# Designing a nanobody against a HicB-like antitoxin

The target is a HicB-like antitoxin domain-containing protein from Chroococcales.

Target sequence: MPTLPIFFFNMITYIATIHKDKDSDYGVQFYDFPGCISAGESIEEAKMMAKEALIGHINLMVTDGDVIPTPSTLESILKDKDYQDAVAFTTVEISEAILTNENLYVKNM

Starting nanobody, numbered sequentially along the chain: QVQLVESGGGPVEAGGSLRLSCAASGRTDGIYFMAWFRQAPGKEREFLSVLSWRDGRTSIADSVKGRFTMSRDPAKITVYLQMNGLKPEDTAVYYCAALQERSFRLPWRAENYADWGQGTQVTVSS

Structure prediction before any mutation:
């Protein structure tokens, strides 16, 4: 078998929902990743922090051997009443390469 | 179900510091979030801080940002609230809460938590 050729990895897009209660920061949550949160003082900061949070969370899931869920659609997310009061949404694109956790793969070999 | 026990409250002078602890026991294997709330007399329960258990990330309410810090000891399944620069308006009962199972609920909202500690009183004198 040849060594791994250079692949062009597809991007996978997840949706972050952004919420704000009275006198709070903008809270970020991922419908597909229970327990993955971040926050920002503005919507712009919350969007930026969402990507960092998701990448870190996925790395830990891969390390733990957890299955990474397929992305939910915005339509399905908005059917959940807990998410209907989101004040903003952002997409977070990640490369399929992160799902392999190259550093852990090398260590486990 | 999880049992939560807060400790570390008490009287403190304005400008002082306290460190609250909340130890979780029982069925702790499904905890997604642990959080701190407080309730002053005649007021609704106020969100202070939440910690995501898998990755240790925290979010702090604007009202206490810069003064309060949340942390954890995963070996003891315990979270802490370090409170600095305490003011009389911080006087309240402080509660620990846990959110378990695969929940898509928003962790900064008190109504989404089923498991609560008994609360610990913090009284800040001028």
């Amino acid at each position: 078998m040849p060594t791994l050729p250079i692949f062009f990895f597809n991007m996978i897009t997840y949706i972050a929902t952004i919420h704000k209660d009275k006198d709070s920061d903008y809270g970020v949550q991922f419908y597909d990743f229970p327990g993955c949160i971040s926050a920002g003082e503005s919507i712009e900061e919350a969007k930026m922090m969402a990507k960092e949070a998701l990448i870190g969370h996925i790395n830990l899931m891969v390390t733990d051997g957890d299955v990474i869920p397929t992305p939910s659609t915005l339509e399905s997310i908005l059917k959940d009443k807990d998410y209907q009061d989101a004040v903003a949404f952002t997409t977070v694109e990640i490369s399929e390469a992160i799902l392999t956790n190259e550093n852990l793969y090398v260590k486990n070999m | 179900q999880v049992q939560l026990v807060e400790s570390g409250g008490g009287p403190v002078e304005a400008g002082g510091s306290l460190r609250l602890s909340c130890a979780a026991s029982g069925r702790t294997d499904g905890i997604y979030f642990m959080a701190w709330f407080r309730q002053a007399p005649g007021k609704e329960r106020e969100f202070l801080s939440v910690l995501s258990w898998r990755d240790g990330r925290t979010s702090i309410a604007d009202s206490v940002k810069g003064r309060f810090t949340m942390s954890r000891d995963p070996a003891k399944i315990t979270v802490y609230l370090q409170m600095n620069g305490l003011k009389p308006e911080d006087t309240a009962v402080y509660y620990c809460a846990a959110l378990q199972e695969r929940s898509f609920r928003l962790p900064w909202r008190a109504e989404n938590y089923a498991d609560w500690g008994q609360g610990t009183q913090v009284t800040v004198s001028s």

Every structure and binding outcome described here comes from computational prediction, not from measurement.

## Variant 1

Would you expect Phe33 to Leu, Arg54 to His and Trp108 to His to help the starting binder engage the target?

Result: No, they are predicted to hinder it greatly, leaving no reliable pose. In the baseline, Phe33 (CDR1) rests on target Gly35 and Ile37, and Trp108 (CDR3) on target His19 and Gly27. Arg54 (CDR2) lies along a target helix and pairs with its acidic neighbors Asp64 and Asp66. Smaller side chains and the lost charge plausibly weaken these contacts, though no single substitution can be blamed.

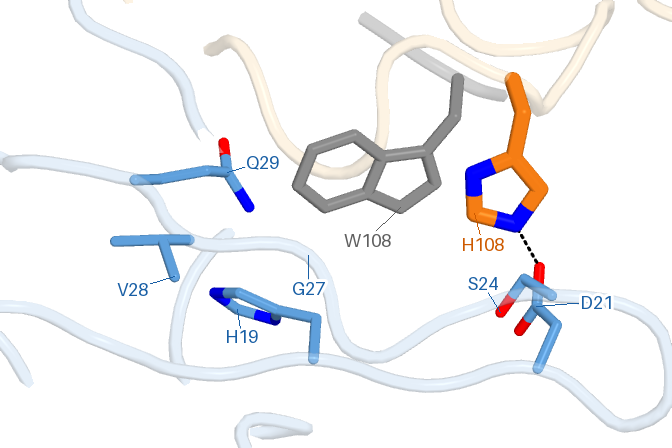
Trp108 to His near target His19, Asp21 and Gly27, with the old side chain gray, the new one orange and target residues blue. Dashes in these pictures mark polar contacts in a single prediction; the text counts only contacts that most of the models share.

## Variant 2

How should Ser103 to Gly be ranked against the baseline in binding the target?

Result: Level with it, by prediction, so the baseline stays. This CDR3 serine only grazes target Pro34, and glycine makes no lasting contact. Binder Lys65 loses a salt bridge to target Glu41, apparently at little cost.

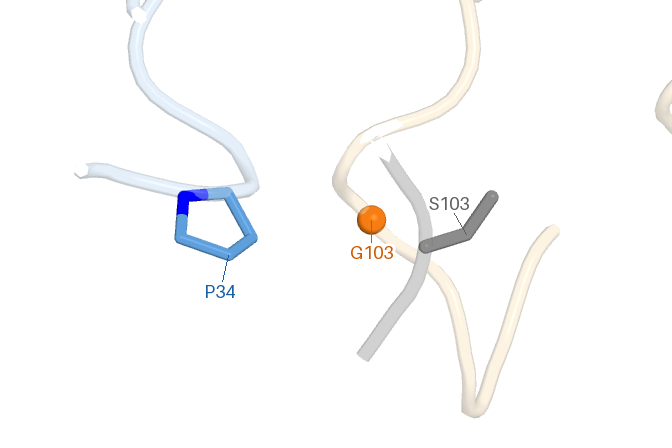
Ser103 to Gly beside target Pro34.

## Variant 3

Can you tell me whether Ser52 to Ala improves or worsens binding?

Result: Neither; it looks neutral in the model and is not kept. In CDR2, alanine still touches target Ile37 but lacks serine's hydrogen bond to the target's Gly35 backbone. That bond seems dispensable here, as do two links lost elsewhere, from binder Asp55 to target His57 and binder Lys65 to target Glu41.

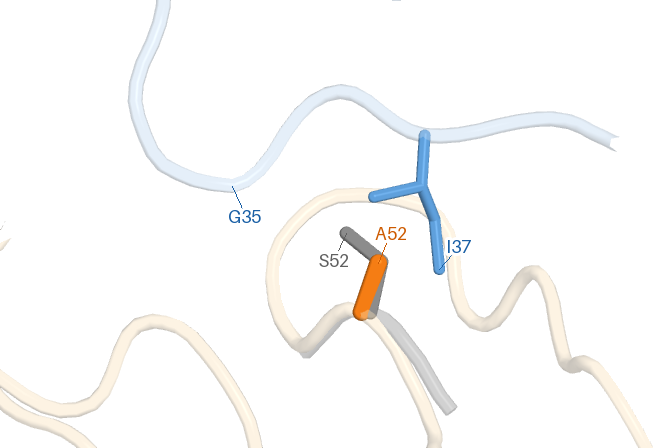
Ser52 to Ala beside target Gly35 and Ile37.

## Variant 4

Would you expect Asp55 to Tyr, Ser103 to Thr and Phe104 to Tyr to help?

Result: Yes, a large gain is predicted, and this becomes the baseline. In CDR2, Asp55 offers only a hydrogen bond to target His57. Tyr55 covers His57, Leu60 and Met61 on that helix, partly replacing binder Arg54, and hydrogen-bonds to target Asp66. A ring with a polar tip suits such a greasy patch with an acidic rim.

Thr103 makes no stable contact. In CDR3, Tyr104 keeps phenylalanine's contacts with target Tyr31 and Pro34 and its backbone bond to target Tyr83. This variant alone cannot divide the credit.

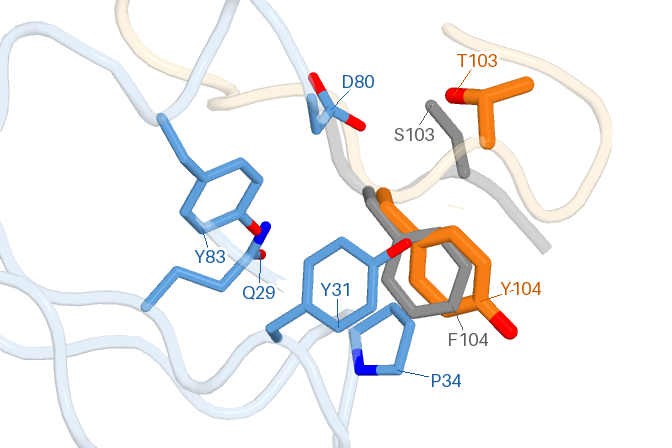
Phe104 to Tyr and Ser103 to Thr near target Tyr31, Pro34 and Tyr83.

## Variant 5

How should Tyr104 to Phe be ranked against the baseline?

Result: Far below it in predicted binding, with no dependable pose. Only a hydroxyl is removed, yet Tyr104's hydrogen bond to target Tyr83 uses its backbone, and the starting design docks with Phe104. The contacts do not explain this drop.

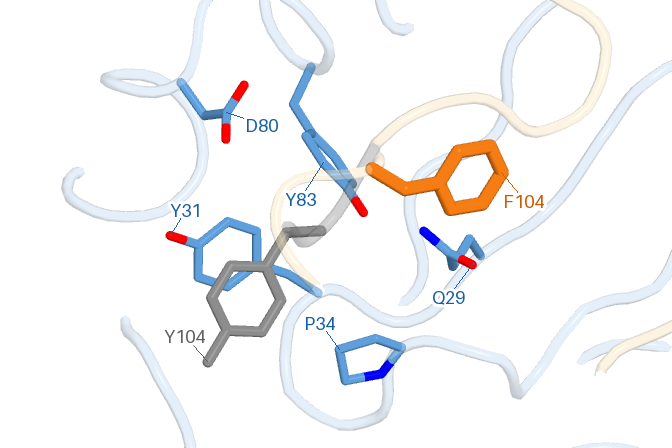
Tyr104 to Phe, overlaid on the baseline pose near target Tyr31, Pro34 and Tyr83.

## Variant 6

Can you tell me whether Tyr32 to Leu, Ser52 to Asn and Tyr55 to Leu improve or worsen binding?

Result: They worsen predicted binding sharply, and the pose becomes uncertain. In the baseline, Tyr32 (CDR1) rests on target Pro34 and hydrogen-bonds to its backbone, while Tyr55 bonds to target Asp66. Leucine side chains can make neither bond, and asparagine may crowd target Gly35. Any of these could contribute.

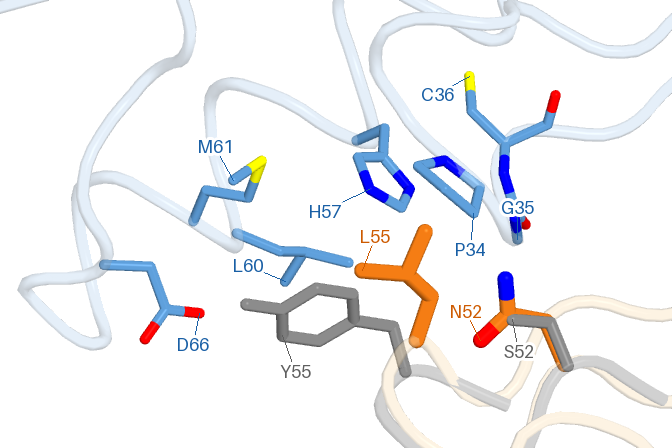
Tyr55 to Leu and Ser52 to Asn, overlaid on the baseline pose near target Gly35, His57, Leu60 and Met61.

## Variant 7

Would you expect Tyr104 to Arg to help the binder engage the target?

Result: Yes, the prediction improves, and Arg104 joins the baseline. It keeps the backbone bond to target Tyr83, adds one to target Gln29, and lies against target Tyr31 and Tyr83. Its side chain also hydrogen-bonds to the Tyr31 backbone. A long stem ending in hydrogen-bond donors seems to suit this site better than a ring, with no salt bridge involved.

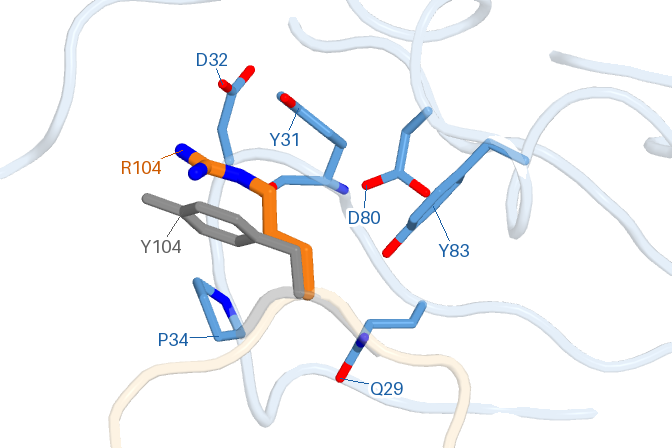
Tyr104 to Arg among target Gln29, Tyr31 and Tyr83.

## Variant 8

How should a variant with Ser52 to His, Arg104 to Leu and Leu106 to Thr be ranked?

Result: Far below the baseline, with no convincing predicted pose. Leu106 (CDR3) normally nestles against target His19, Asp82 and Tyr83, where threonine offers less nonpolar surface. Leu104 cannot make arginine's side-chain bond, and His52 may be too bulky beside target Gly35. These effects cannot be separated.

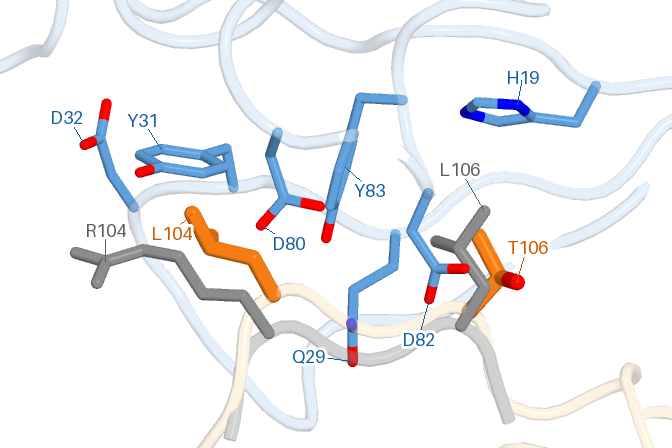
Arg104 to Leu and Leu106 to Thr, overlaid on the baseline pose near target His19, Tyr31, Asp82 and Tyr83.

## Variant 9

Can you tell me whether Arg104 to Gly improves or worsens binding?

Result: It worsens modelled binding greatly. Glycine retains the backbone bonds to target Gln29 and Tyr83 but loses the packing and the bond to target Tyr31. Binder Trp108 also loses its hydrogen bond to target Asp21, and binder Arg109 its salt bridge to target Asp82. The arginine side chain probably both grips the target and steadies CDR3.

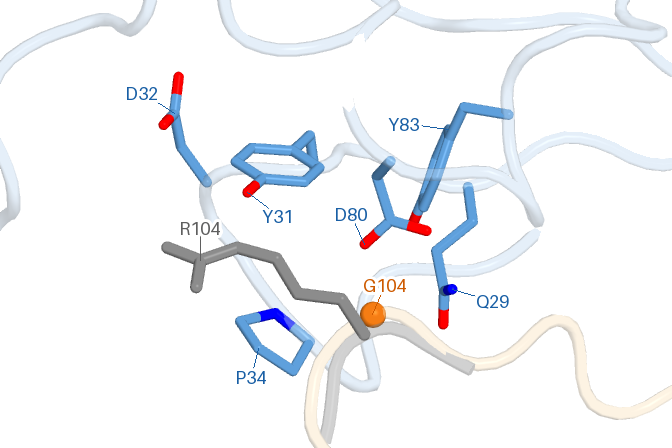
Arg104 to Gly near target Gln29, Tyr31 and Tyr83.

## Variant 10

Would you expect Ser52 to Asp, Tyr55 to Asn and Arg57 to Tyr to help?

Result: No, predicted engagement is much poorer. Binder Tyr57 takes over the target's His57, Leu60 and Met61 patch and bonds to Asp64 and Asp66, while Asn55 makes no lasting contact. However, Arg57's contacts with target Ile37, Glu52 and Ala53 disappear, as do Arg54's salt bridges and Ser52's bond to target Gly35. Covering the patch from another CDR2 position apparently cannot offset these losses.

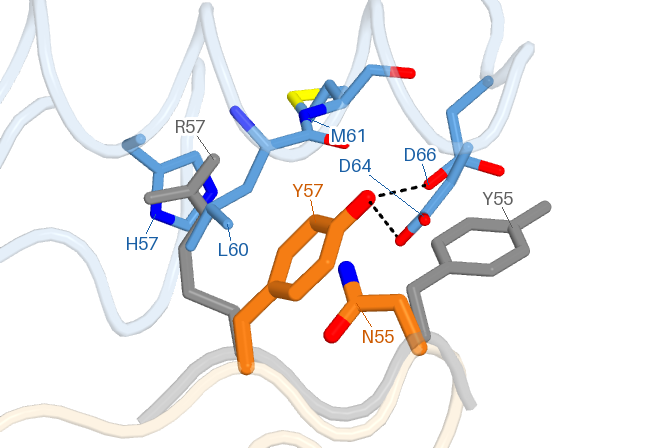
Arg57 to Tyr and Tyr55 to Asn near target His57, Leu60 and Met61, with the old binder overlaid on the new pose.

## Variant 11

How should a variant with Tyr55 to Asp, Arg104 to Phe and Ala110 to Pro be ranked?

Result: Far below the baseline in predicted binding. Asp55 keeps only a hydrogen bond to target His57, and Phe104 merely brushes target Asp82 and Tyr83. Position 110 in CDR3 has no stable target contact either way. Weakening two contact sites at once is the likely cause.

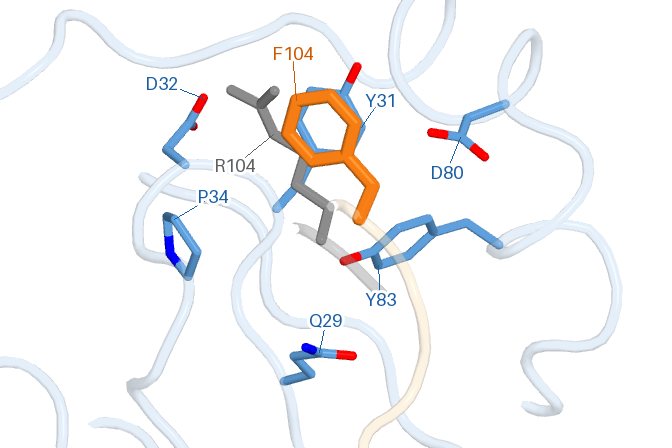
Arg104 to Phe near target Gln29, Tyr31 and Tyr83.

## Variant 12

Can you tell me whether Asn112 to Asp improves or worsens binding?

Result: It worsens predicted binding severely. Asn112 in CDR3 hydrogen-bonds to target Asp82. Aspartate is about the same size but has no side-chain donor, and its charge probably repels Asp82. The contact vanishes, along with binder Leu106's backbone bond to the same residue.

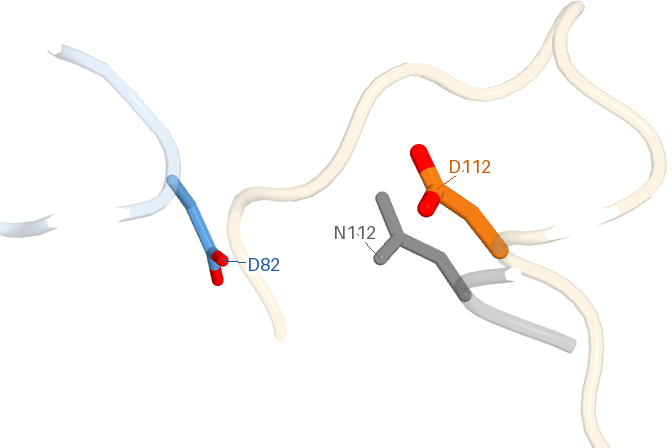
Asn112 to Asp beside target Asp82.

## Variant 13

Would you expect Arg54 to Lys, Thr103 to Gly and Ala110 to Pro to help?

Result: Yes, they are predicted to help, and all three enter the baseline. Lys54 keeps the salt bridge to target Asp66 but not Asp64. Where Thr103 only skims the target, Gly103 forms a backbone bond to Gln29, and binder Arg104 gains contact with target Pro34. Pro110 makes no steady contact but may stiffen CDR3. None can be credited individually, and glycine at 103 is neutral in variant 2.

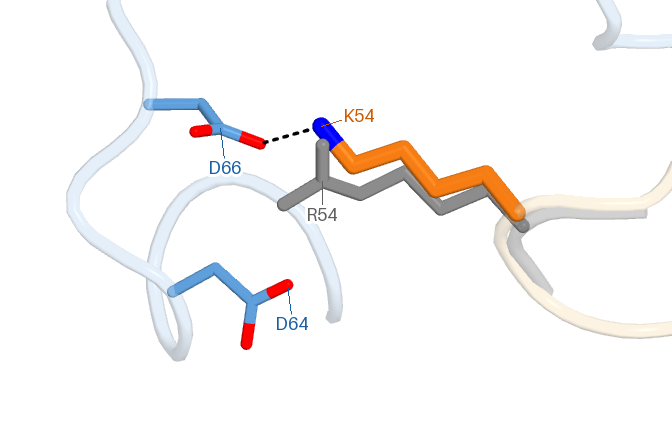
Arg54 to Lys near target Asp64 and Asp66.

## Variant 14

How should a variant with Tyr32 to Phe, Tyr55 to Ile and Arg104 to Tyr be ranked?

Result: Far below the baseline, with no trustworthy predicted pose. Ile55 lacks the hydroxyl that now bonds to target Asp64 and Asp66, and Tyr104 reverses the gain of variant 7. Phe32 keeps a ring that could rest on target Pro34, so it may be the mildest change, though it is not tested alone.

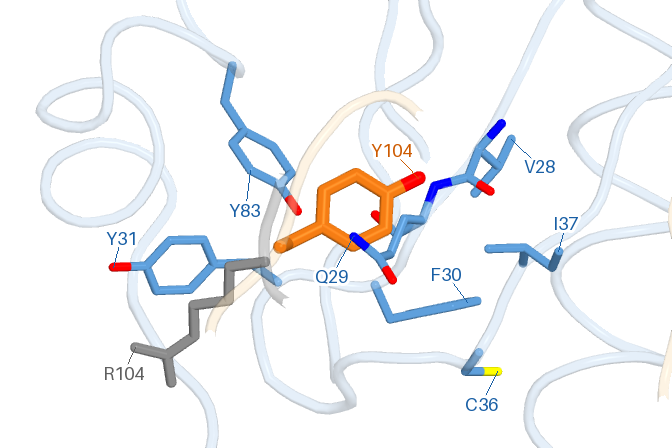
Arg104 to Tyr, overlaid on the baseline pose near target Gln29, Tyr31 and Tyr83.

## Variant 15

Can you tell me whether Arg104 to Leu, Trp108 to Phe and Arg109 to Glu improve or worsen binding?

Result: They worsen it greatly in the prediction, which finds no secure pose. Arg109 in CDR3 forms salt bridges with target Asp21, Asp82 and Asp85, all of which glutamate would likely repel. Phe108 cannot donate tryptophan's hydrogen bond to target Asp21, nor Leu104 arginine's to target Tyr31. Each loss is a plausible contributor.

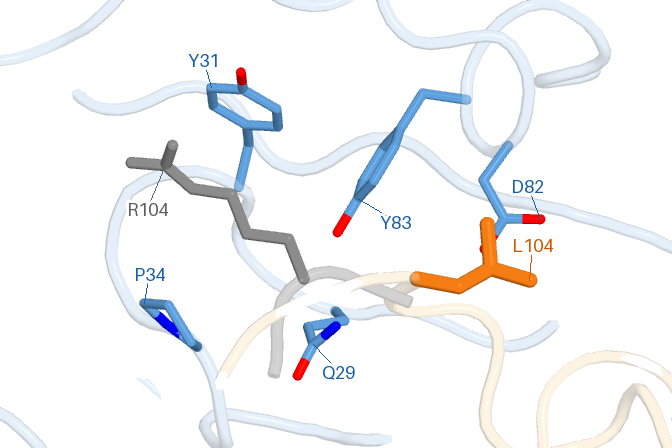
Arg104 to Leu, overlaid on the baseline pose near target Gln29, Tyr31 and Tyr83.

## Variant 16

Would you expect Tyr55 to Asp to help the binder engage the target?

Result: No, it is predicted to hinder engagement. Aspartate bonds to target His57 but gives up tyrosine's packing on the helix and its bonds to target Asp64 and Asp66. Binder Lys54 moves against target His57 and Met61, apparently without making up the loss. This lone reversal supports a real role for Tyr55 in the gain of variant 4.

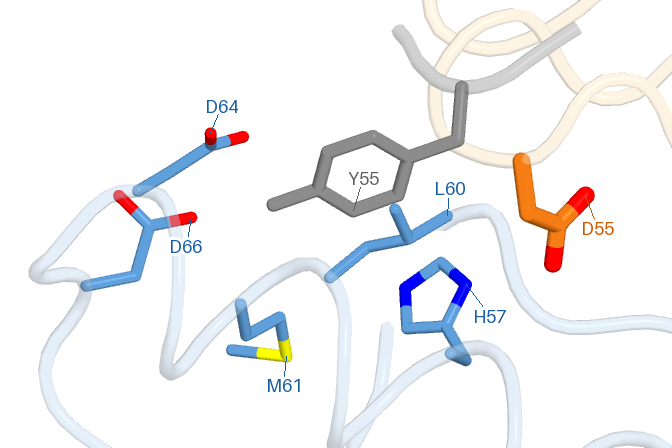
Tyr55 to Asp near target His57, Leu60, Met61, Asp64 and Asp66.

## The best design

Variant 13 ranks best, with a confidently modelled interface and far better predicted binding than the start. It carries Arg54 to Lys, Asp55 to Tyr, Ser103 to Gly, Phe104 to Arg and Ala110 to Pro.

Final sequence: QVQLVESGGGPVEAGGSLRLSCAASGRTDGIYFMAWFRQAPGKEREFLSVLSWKYGRTSIADSVKGRFTMSRDPAKITVYLQMNGLKPEDTAVYYCAALQERGRRLPWRPENYADWGQGTQVTVSS

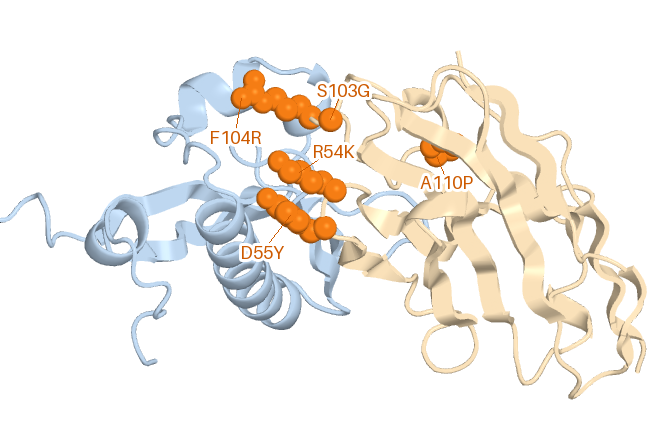
The final complex, with the target pale blue, the binder pale orange and side chains that differ from the start as orange spheres.

## What this target wants

Single substitutions show the predictions favoring three binder residues. Tyr55 covers the target's His57, Leu60 and Met61 patch and bonds to its acidic rim. Arg104 both packs on target Tyr31 and bonds to its backbone. Asn112 supplies a neutral hydrogen-bond donor to target Asp82.

The modelled contacts also favor positive charges at binder positions 54, 105 and 109, facing target aspartates. Bulky Leu106 and Trp108 cover the area around target His19, while aromatic Tyr32 and Phe33 cover the stretch from target Pro34 to Ile37. These preferences are less certain because none is tested alone. Small residues suffice at 52 and 103.

The predictions disfavor acidic side chains near the target's aspartates, shrinking the main packing residues, and glycine or phenylalanine at binder position 104.